The starting design is an antibody Fv that sits against two helices of a bacterial oxidative damage protection protein. All conclusions about binding here come from computation: the structures and the outcomes are predicted, and none has been measured.

Target: MPDVTCVRCGQTRAGFERPPFPGAIGARIVAEVCQSCWGDWLKQQTMLINHYGLNVRDQRAKEFLYGELEKFLFTSAPQS

Starting design: VH: QVQLTESGPGLVAPSQSLSITCTVSGFSLSKDLVHWVRQPPGKGLEWLVVIYANGSADYNSALKSRLSISKDNSKSQVFLKMNSLQTDDTAMYYCARNHSMEYWGQGTTLTVSS VL: DIELTQSPATLSVTPGDSVSLSCRASQSVDDMLHWYQQKSHESPRLLIKYVLLLESGIPSRFSGSGSGTDFTLSINSVETEDFGMYFCQQSEELPLTFGGGTKLEIK

Predicted structure:
Amino acid sequence: MPDVTCVRCGQTRAGFERPPFPGAIGARIVAEVCQSCWGDWLKQQTMLINHYGLNVRDQRAKEFLYGELEKFLFTSAPQS
Amino acid sequence: QVQLTESGPGLVAPSQSLSITCTVSGFSLSKDLVHWVRQPPGKGLEWLVVIYANGSADYNSALKSRLSISKDNSKSQVFLKMNSLQTDDTAMYYCARNHSMEYWGQGTTLTVSS
Amino acid sequence: DIELTQSPATLSVTPGDSVSLSCRASQSVDDMLHWYQQKSHESPRLLIKYVLLLESGIPSRFSGSGSGTDFTLSINSVETEDFGMYFCQQSEELPLTFGGGTKLEIK
Repeated sequence: MPDVTCVRCGQTRAGFERPPFPGAIGARIVAEVCQSCWGDWLKQQTMLINHYGLNVRDQRAKEFLYGELEKFLFTSAPQS
Repeated sequence: QVQLTESGPGLVAPSQSLSITCTVSGFSLSKDLVHWVRQPPGKGLEWLVVIYANGSADYNSALKSRLSISKDNSKSQVFLKMNSLQTDDTAMYYCARNHSMEYWGQGTTLTVSS
Repeated sequence: DIELTQSPATLSVTPGDSVSLSCRASQSVDDMLHWYQQKSHESPRLLIKYVLLLESGIPSRFSGSGSGTDFTLSINSVETEDFGMYFCQQSEELPLTFGGGTKLEIK
């Protein structure tokens, strides 16, 4: 698997050969995000779903989660 | 806060090359991406290219043979080059930050004319 | 490439009217649809991302709806500062593409 210098954690770790998400967000993840930080997002996503009681088939919940994904991966301070 | 500023030659003859610069502040090019978008006078917006934090790029396929993008993280500058200019390349050229493009520069006008 | 077709091309209204601007995609863009405002001689301004998410600092009279191929930007009680161009943009695939725009003008 190709390495990436992750914009979220700052570490050079295993990245993705194929996007784990569609579209422009997916293209950015392949370029900039490691598998570990993507996994941390999936955990955060689960927490948000449970905390707010989101129905993931609901359009408002989907758009909320897209916004949270952006904040988590691309605007949050690095974590180790 | 976040600021982007485009600069370029203004007027260029057909068949020559464009070189324009986006100077950024309030964020790091090593951690964020930048788009270039153009707008012909009185017309809509056309996305050209994105350069990612790691320096890789994705180009609009319609223009890919004529475009190249690079950057200097230490100078906070992104460089766009377009070859083989024609009159229909006349436009306002903007740089914008992030895949959602919430921050835009003021734009720089390019006129391609004899 | 995904084409975005905006209608109407021009919408003439009186301040206080409520309006809807249409954006239709040539193929599904899921909820990867965003709206921009551009006033004369200004850069585009992001209003709404992912169909529904109002950007910080944007008045609550703006709202979005739709999914897939048919999307709407609504302005409840248009104010004089709202006149200008409105563009939709998709991020479901590269190249990113914009609609041709709707001009909102005073009647």

Residues are numbered sequentially along each chain, not by an antibody scheme. Binder residues are marked VH or VL, and the others belong to the target.

VH mostly covers the helix running from Ala24 to Glu32, where it surrounds Arg28. VL lies along the helix carrying Lys62, Glu63, Tyr66 and Glu70, and also reaches the loop from Phe21 to Gly23. Each mutant is compared with the parent, the best design up to that point, which at first is the starting design.

The mutant VL Tyr50His + VL Leu52Phe ranks lower than the parent. In CDR-L2, VL Tyr50 packs on Ile25, Tyr66 and Glu70 and hydrogen-bonds to Glu70, while VL Leu52 rests on Gln59, Arg60 and Glu63. Histidine may be too short to keep the hydrogen bond, or phenylalanine too bulky for its site. The mutant has no reliable pose, and the two effects cannot be separated.

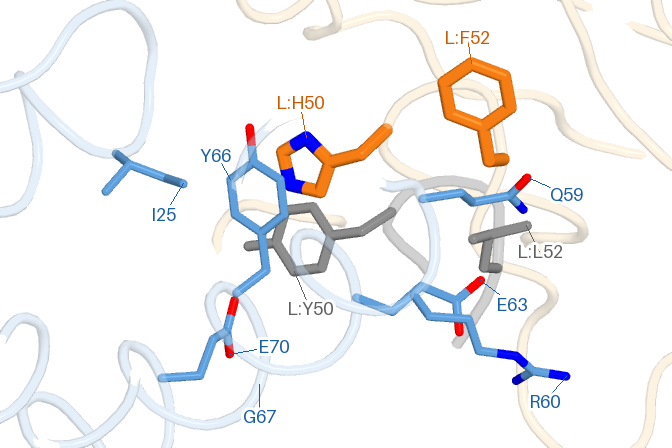
VL Tyr50His + VL Leu52Phe near Ile25, Glu63, Tyr66 and Glu70, with old side chains in gray, new ones in orange and target residues in blue. Each close-up shows one of several predicted models, with close polar atoms joined by dashes; the description keeps to bonds found in a majority of the models.

VH Leu33Ser is predicted to bind much more weakly. The CDR-H1 leucine packs on Arg28, whose long side chain offers nonpolar surface as well as a charge. Serine is small and polar and probably leaves that surface uncovered, though the mutant cannot be placed with confidence.

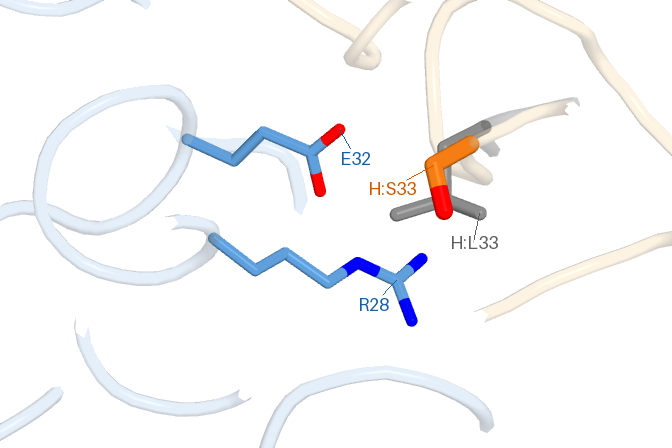
VH Leu33Ser, laid onto the parent's pose, with Arg28 and Glu32.

With VL Asp30Met, the modelled interface deteriorates sharply. This CDR-L1 aspartate forms a salt bridge with Lys62 and a hydrogen bond with Tyr66. Methionine has no charge and accepts hydrogen bonds poorly, which plausibly explains why no dependable pose emerges.

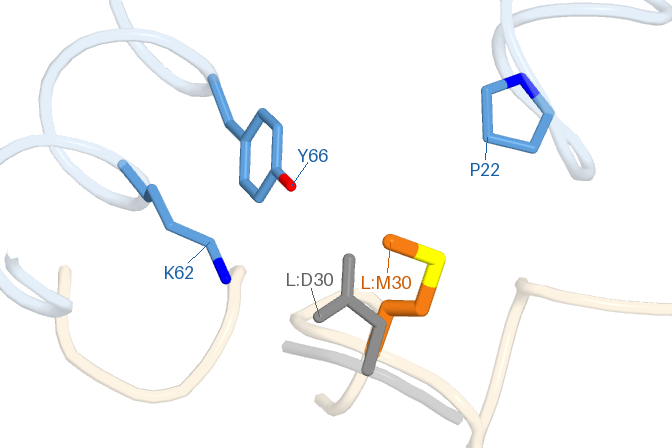
VL Asp30Met, laid onto the parent's pose, with Pro22, Lys62 and Tyr66.

VH Asp32Ser + VH Leu33Tyr is far inferior by the score. Both CDR-H1 residues engage Arg28 in the parent, the aspartate through a salt bridge and the leucine through packing. The mutant removes the charge and puts a large ring beside it. Either could disturb the arginine's site, and the uncertain pose does not say which.

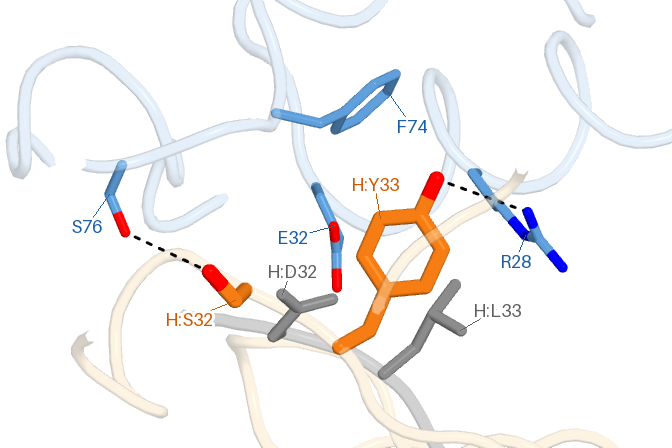
VH Asp32Ser + VH Leu33Tyr near Arg28, Glu32 and Phe74.

VL Lys49Asn is predicted to weaken binding greatly. Although it is a framework residue, VL Lys49 reaches the target and makes a salt bridge with Glu70. Asparagine is shorter and neutral, and the mutant has no well-defined placement. The likely lesson is that Glu70 needs a positive partner in addition to its hydrogen bonds.

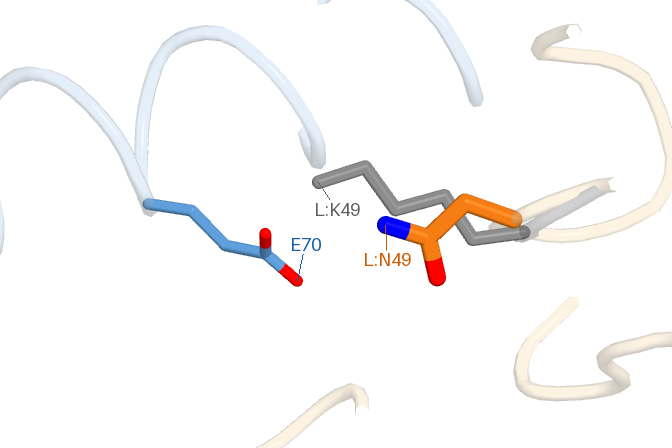
VL Lys49Asn, laid onto the parent's pose, with Glu70.

VH Ser56Asn + VL Leu96Ala ranks far lower. In the parent, VH Ser56 in CDR-H2 only grazes Ala31, and VL Leu96 in CDR-L3 only grazes Ala24. Such light contacts do not explain so large a drop, and there is no trustworthy pose to consult.

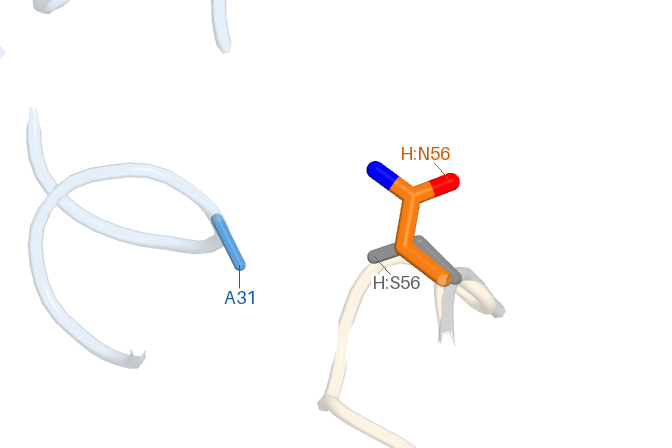
VH Ser56Asn, laid onto the parent's pose, with Ala31.

For VL Leu96Phe, the prediction is much weaker binding. A larger side chain could in principle close the gap to Ala24, yet the complex is no longer modelled with confidence. This part of CDR-L3 usually lies where VH meets VL, so the leucine may help shape the binding surface. That is an inference the target contacts cannot confirm.

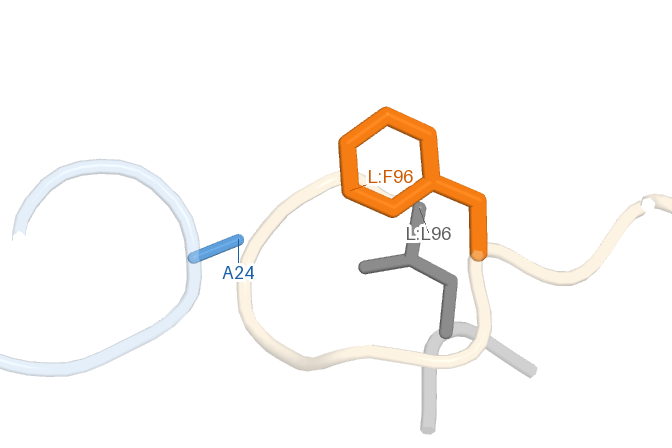
VL Leu96Phe with Ala24.

The modelled interface of VH Tyr52Arg + VL Leu94Phe deteriorates severely. VH Tyr52 in CDR-H2 lies across Ala27, Arg28, Ala31 and Glu32, whereas VL Leu94 in CDR-L3 just brushes Ala24 and Ala27. Arginine would give up the flat ring and bring a positive charge close to Arg28. That makes it a suspect, but this pair, with its unresolved pose, cannot establish the cause.

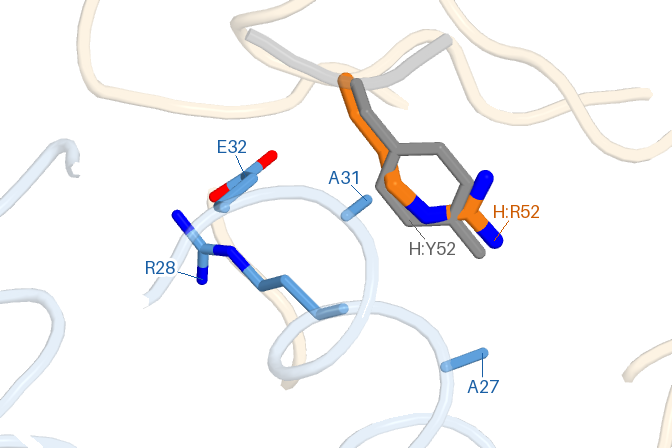
VH Tyr52Arg with Ala27, Arg28, Ala31 and Glu32.

VL Leu94Gln ranks about level with the parent and is not kept. The leucine's faint contact with Ala24 and Ala27 becomes a faint contact with Ala27 alone. Neither side chain appears to contribute much here.

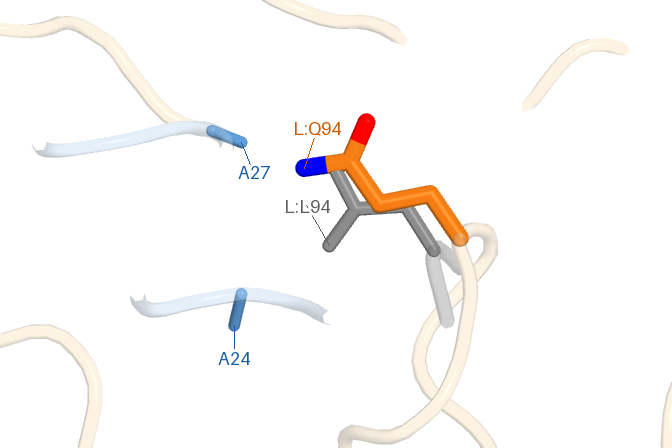
VL Leu94Gln with Ala24 and Ala27.

VH Asn54Asp + VL Ser91Asp is inferior by the score. VH Asn54 in CDR-H2 hydrogen-bonds to the backbone of Ala31, and aspartate lacks the amide group that can donate such a bond. VL Ser91 in CDR-L3 pairs backbone to backbone with Ala24, where an added charge might be awkward to bury. With the pose in doubt, both explanations remain open.

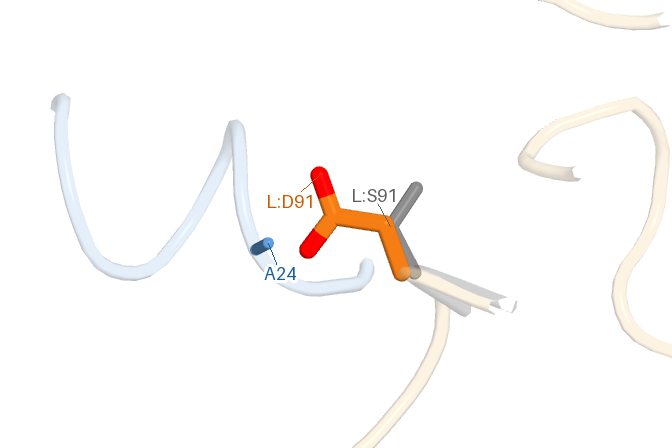
VL Ser91Asp, laid onto the parent's pose, with Ala24.

VL Met32Phe is predicted to bind more tightly. The CDR-L1 methionine packs on Phe21 and Tyr66, and phenylalanine keeps those contacts while also reaching Pro22. A broad, rigid ring probably fits this cluster of aromatic and proline rings better than a flexible chain does. This mutant becomes the parent.

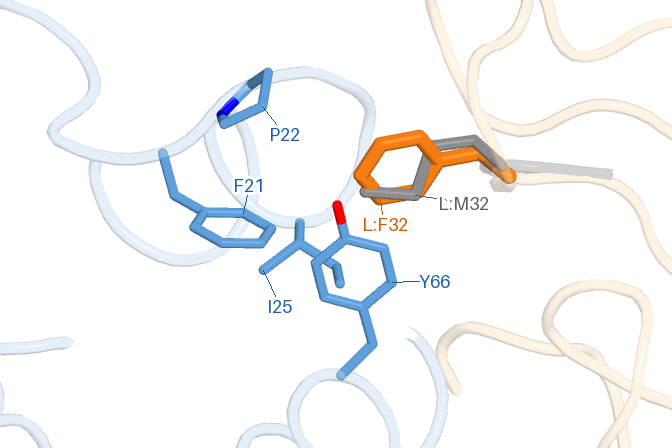
VL Met32Phe with Phe21, Pro22, Ile25 and Tyr66.

VL Asp30Glu + VL Leu96Trp ranks far below the new parent. Glutamate keeps the charge that pairs with Lys62 but moves it outward by one carbon, and tryptophan adds considerable bulk near Ala24. No convincing pose results. The earlier loss with phenylalanine at VL 96 suggests that tryptophan alone could be responsible, so the effect of glutamate stays unknown.

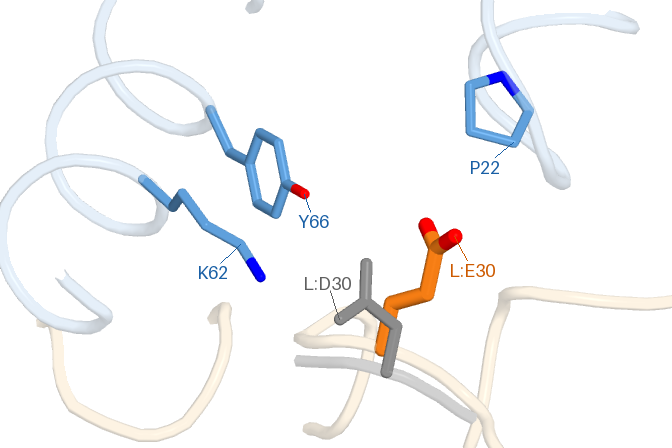
VL Asp30Glu, laid onto the parent's pose, with Pro22, Lys62 and Tyr66.

Predicted binding is far weaker for VL Asp31Gln + VL Ser91Thr. VL Asp31 in CDR-L1 makes a salt bridge with Lys62, but it also lies against the like-charged Glu63. Glutamine would remove the attraction along with the repulsion. Threonine adds a branch beside the backbone bond from VL 91 to Ala24. The mutant's placement is uncertain, and either change could be the cause.

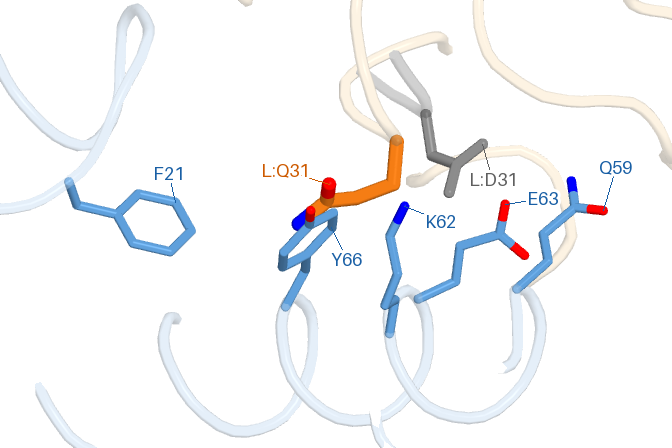
VL Asp31Gln, laid onto the parent's pose, with Gln59, Lys62, Glu63 and Tyr66.

With VL Leu94Phe alone, the modelled interface improves. Where leucine hardly reaches Ala24 and Ala27, phenylalanine packs on both. Alanines leave a low, nonpolar patch on a helix, and the ring seems large enough to cover it, as leucine and glutamine are not. This points to VH Tyr52Arg as the trouble in the earlier pair, although the parent has since changed at VL 32. The new parent carries both VL Phe32 and VL Phe94.

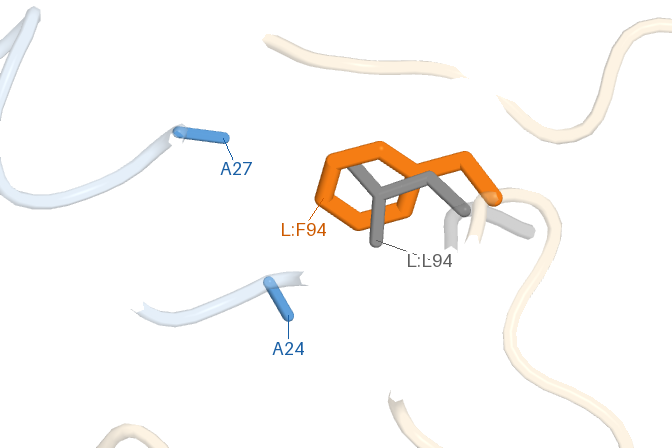
VL Leu94Phe with Ala24 and Ala27.

VH Asp32Ser on its own is predicted to weaken binding markedly. The salt bridge with Arg28 gives way to a glancing contact from serine. Because VH Leu33 is intact this time, the loss can be traced to the aspartate, most likely to its charge.

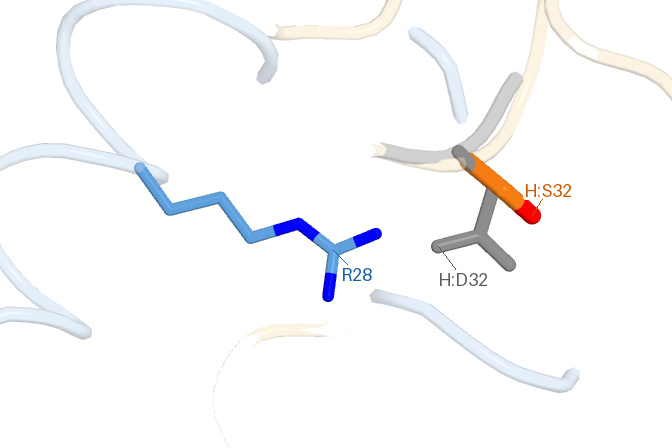
VH Asp32Ser with Arg28.

VH His99Glu + VL Leu52Arg is superior by the score. In this parent, VH His99 in CDR-H3 packs on Ala24 and Ile25. Glutamate packs on Ile25 and hydrogen-bonds to its backbone, which suits the start of a helix, where backbone NH groups often lack partners. VL Leu52 packs on Gln59, Arg60 and Glu63. Arginine keeps the latter two contacts and forms a salt bridge with Glu63, at the price of lying near the like-charged Arg60.

Neighbouring residues shift too. VL Asp30 regains a hydrogen bond to Tyr66 that the parent lacks, and VL Asp31 gains packing on Gln59 and Tyr66, while VL Tyr50 loses packing on Ile25, Glu63 and Glu70. The new polar bonds may outweigh those losses, but neither mutation can be credited separately. Both are kept.

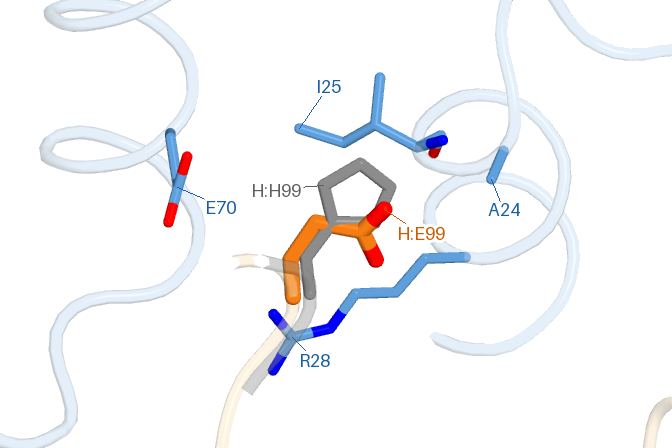
VH His99Glu with Ala24, Ile25, Arg28 and Glu70.

The best design overall is therefore VL Met32Phe + VL Leu94Phe + VH His99Glu + VL Leu52Arg. It ranks far higher than the starting design, and its interface is predicted with confidence.

Final design: VH: QVQLTESGPGLVAPSQSLSITCTVSGFSLSKDLVHWVRQPPGKGLEWLVVIYANGSADYNSALKSRLSISKDNSKSQVFLKMNSLQTDDTAMYYCARNESMEYWGQGTTLTVSS VL: DIELTQSPATLSVTPGDSVSLSCRASQSVDDFLHWYQQKSHESPRLLIKYVRLLESGIPSRFSGSGSGTDFTLSINSVETEDFGMYFCQQSEEFPLTFGGGTKLEIK

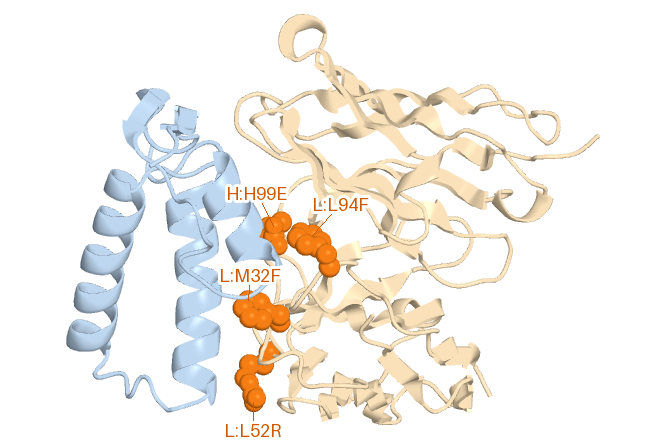
The whole final complex, with the target in pale blue, the binder in pale orange and the side chains that differ from the start as orange spheres.

Against this target, the predictions favor matching the exposed charges. Arg28 wants an acid at VH 32 with leucine packed alongside at VH 33, Lys62 wants aspartate at VL 30, and Glu70 wants lysine at VL 49. The best design also keeps VL Asp31 by Lys62, VH Tyr52 across the first helix, VL Tyr50 on the second, and the bonds from VH Asn54 and VL Ser91 to the target backbone. Those positions were changed only in pairs, so their individual importance is less certain.

The predicted gains come from aromatic rings on nonpolar patches: phenylalanine at VL 32 against Phe21, Pro22 and Tyr66, and at VL 94 against Ala24 and Ala27. Glutamate at VH 99 facing the Ile25 backbone and arginine at VL 52 facing Glu63 are favored as a pair. The predictions argue against neutralizing the salt bridges, trading VH Leu33 for a small polar residue, or enlarging VL Leu96, even though it makes so little contact with the target.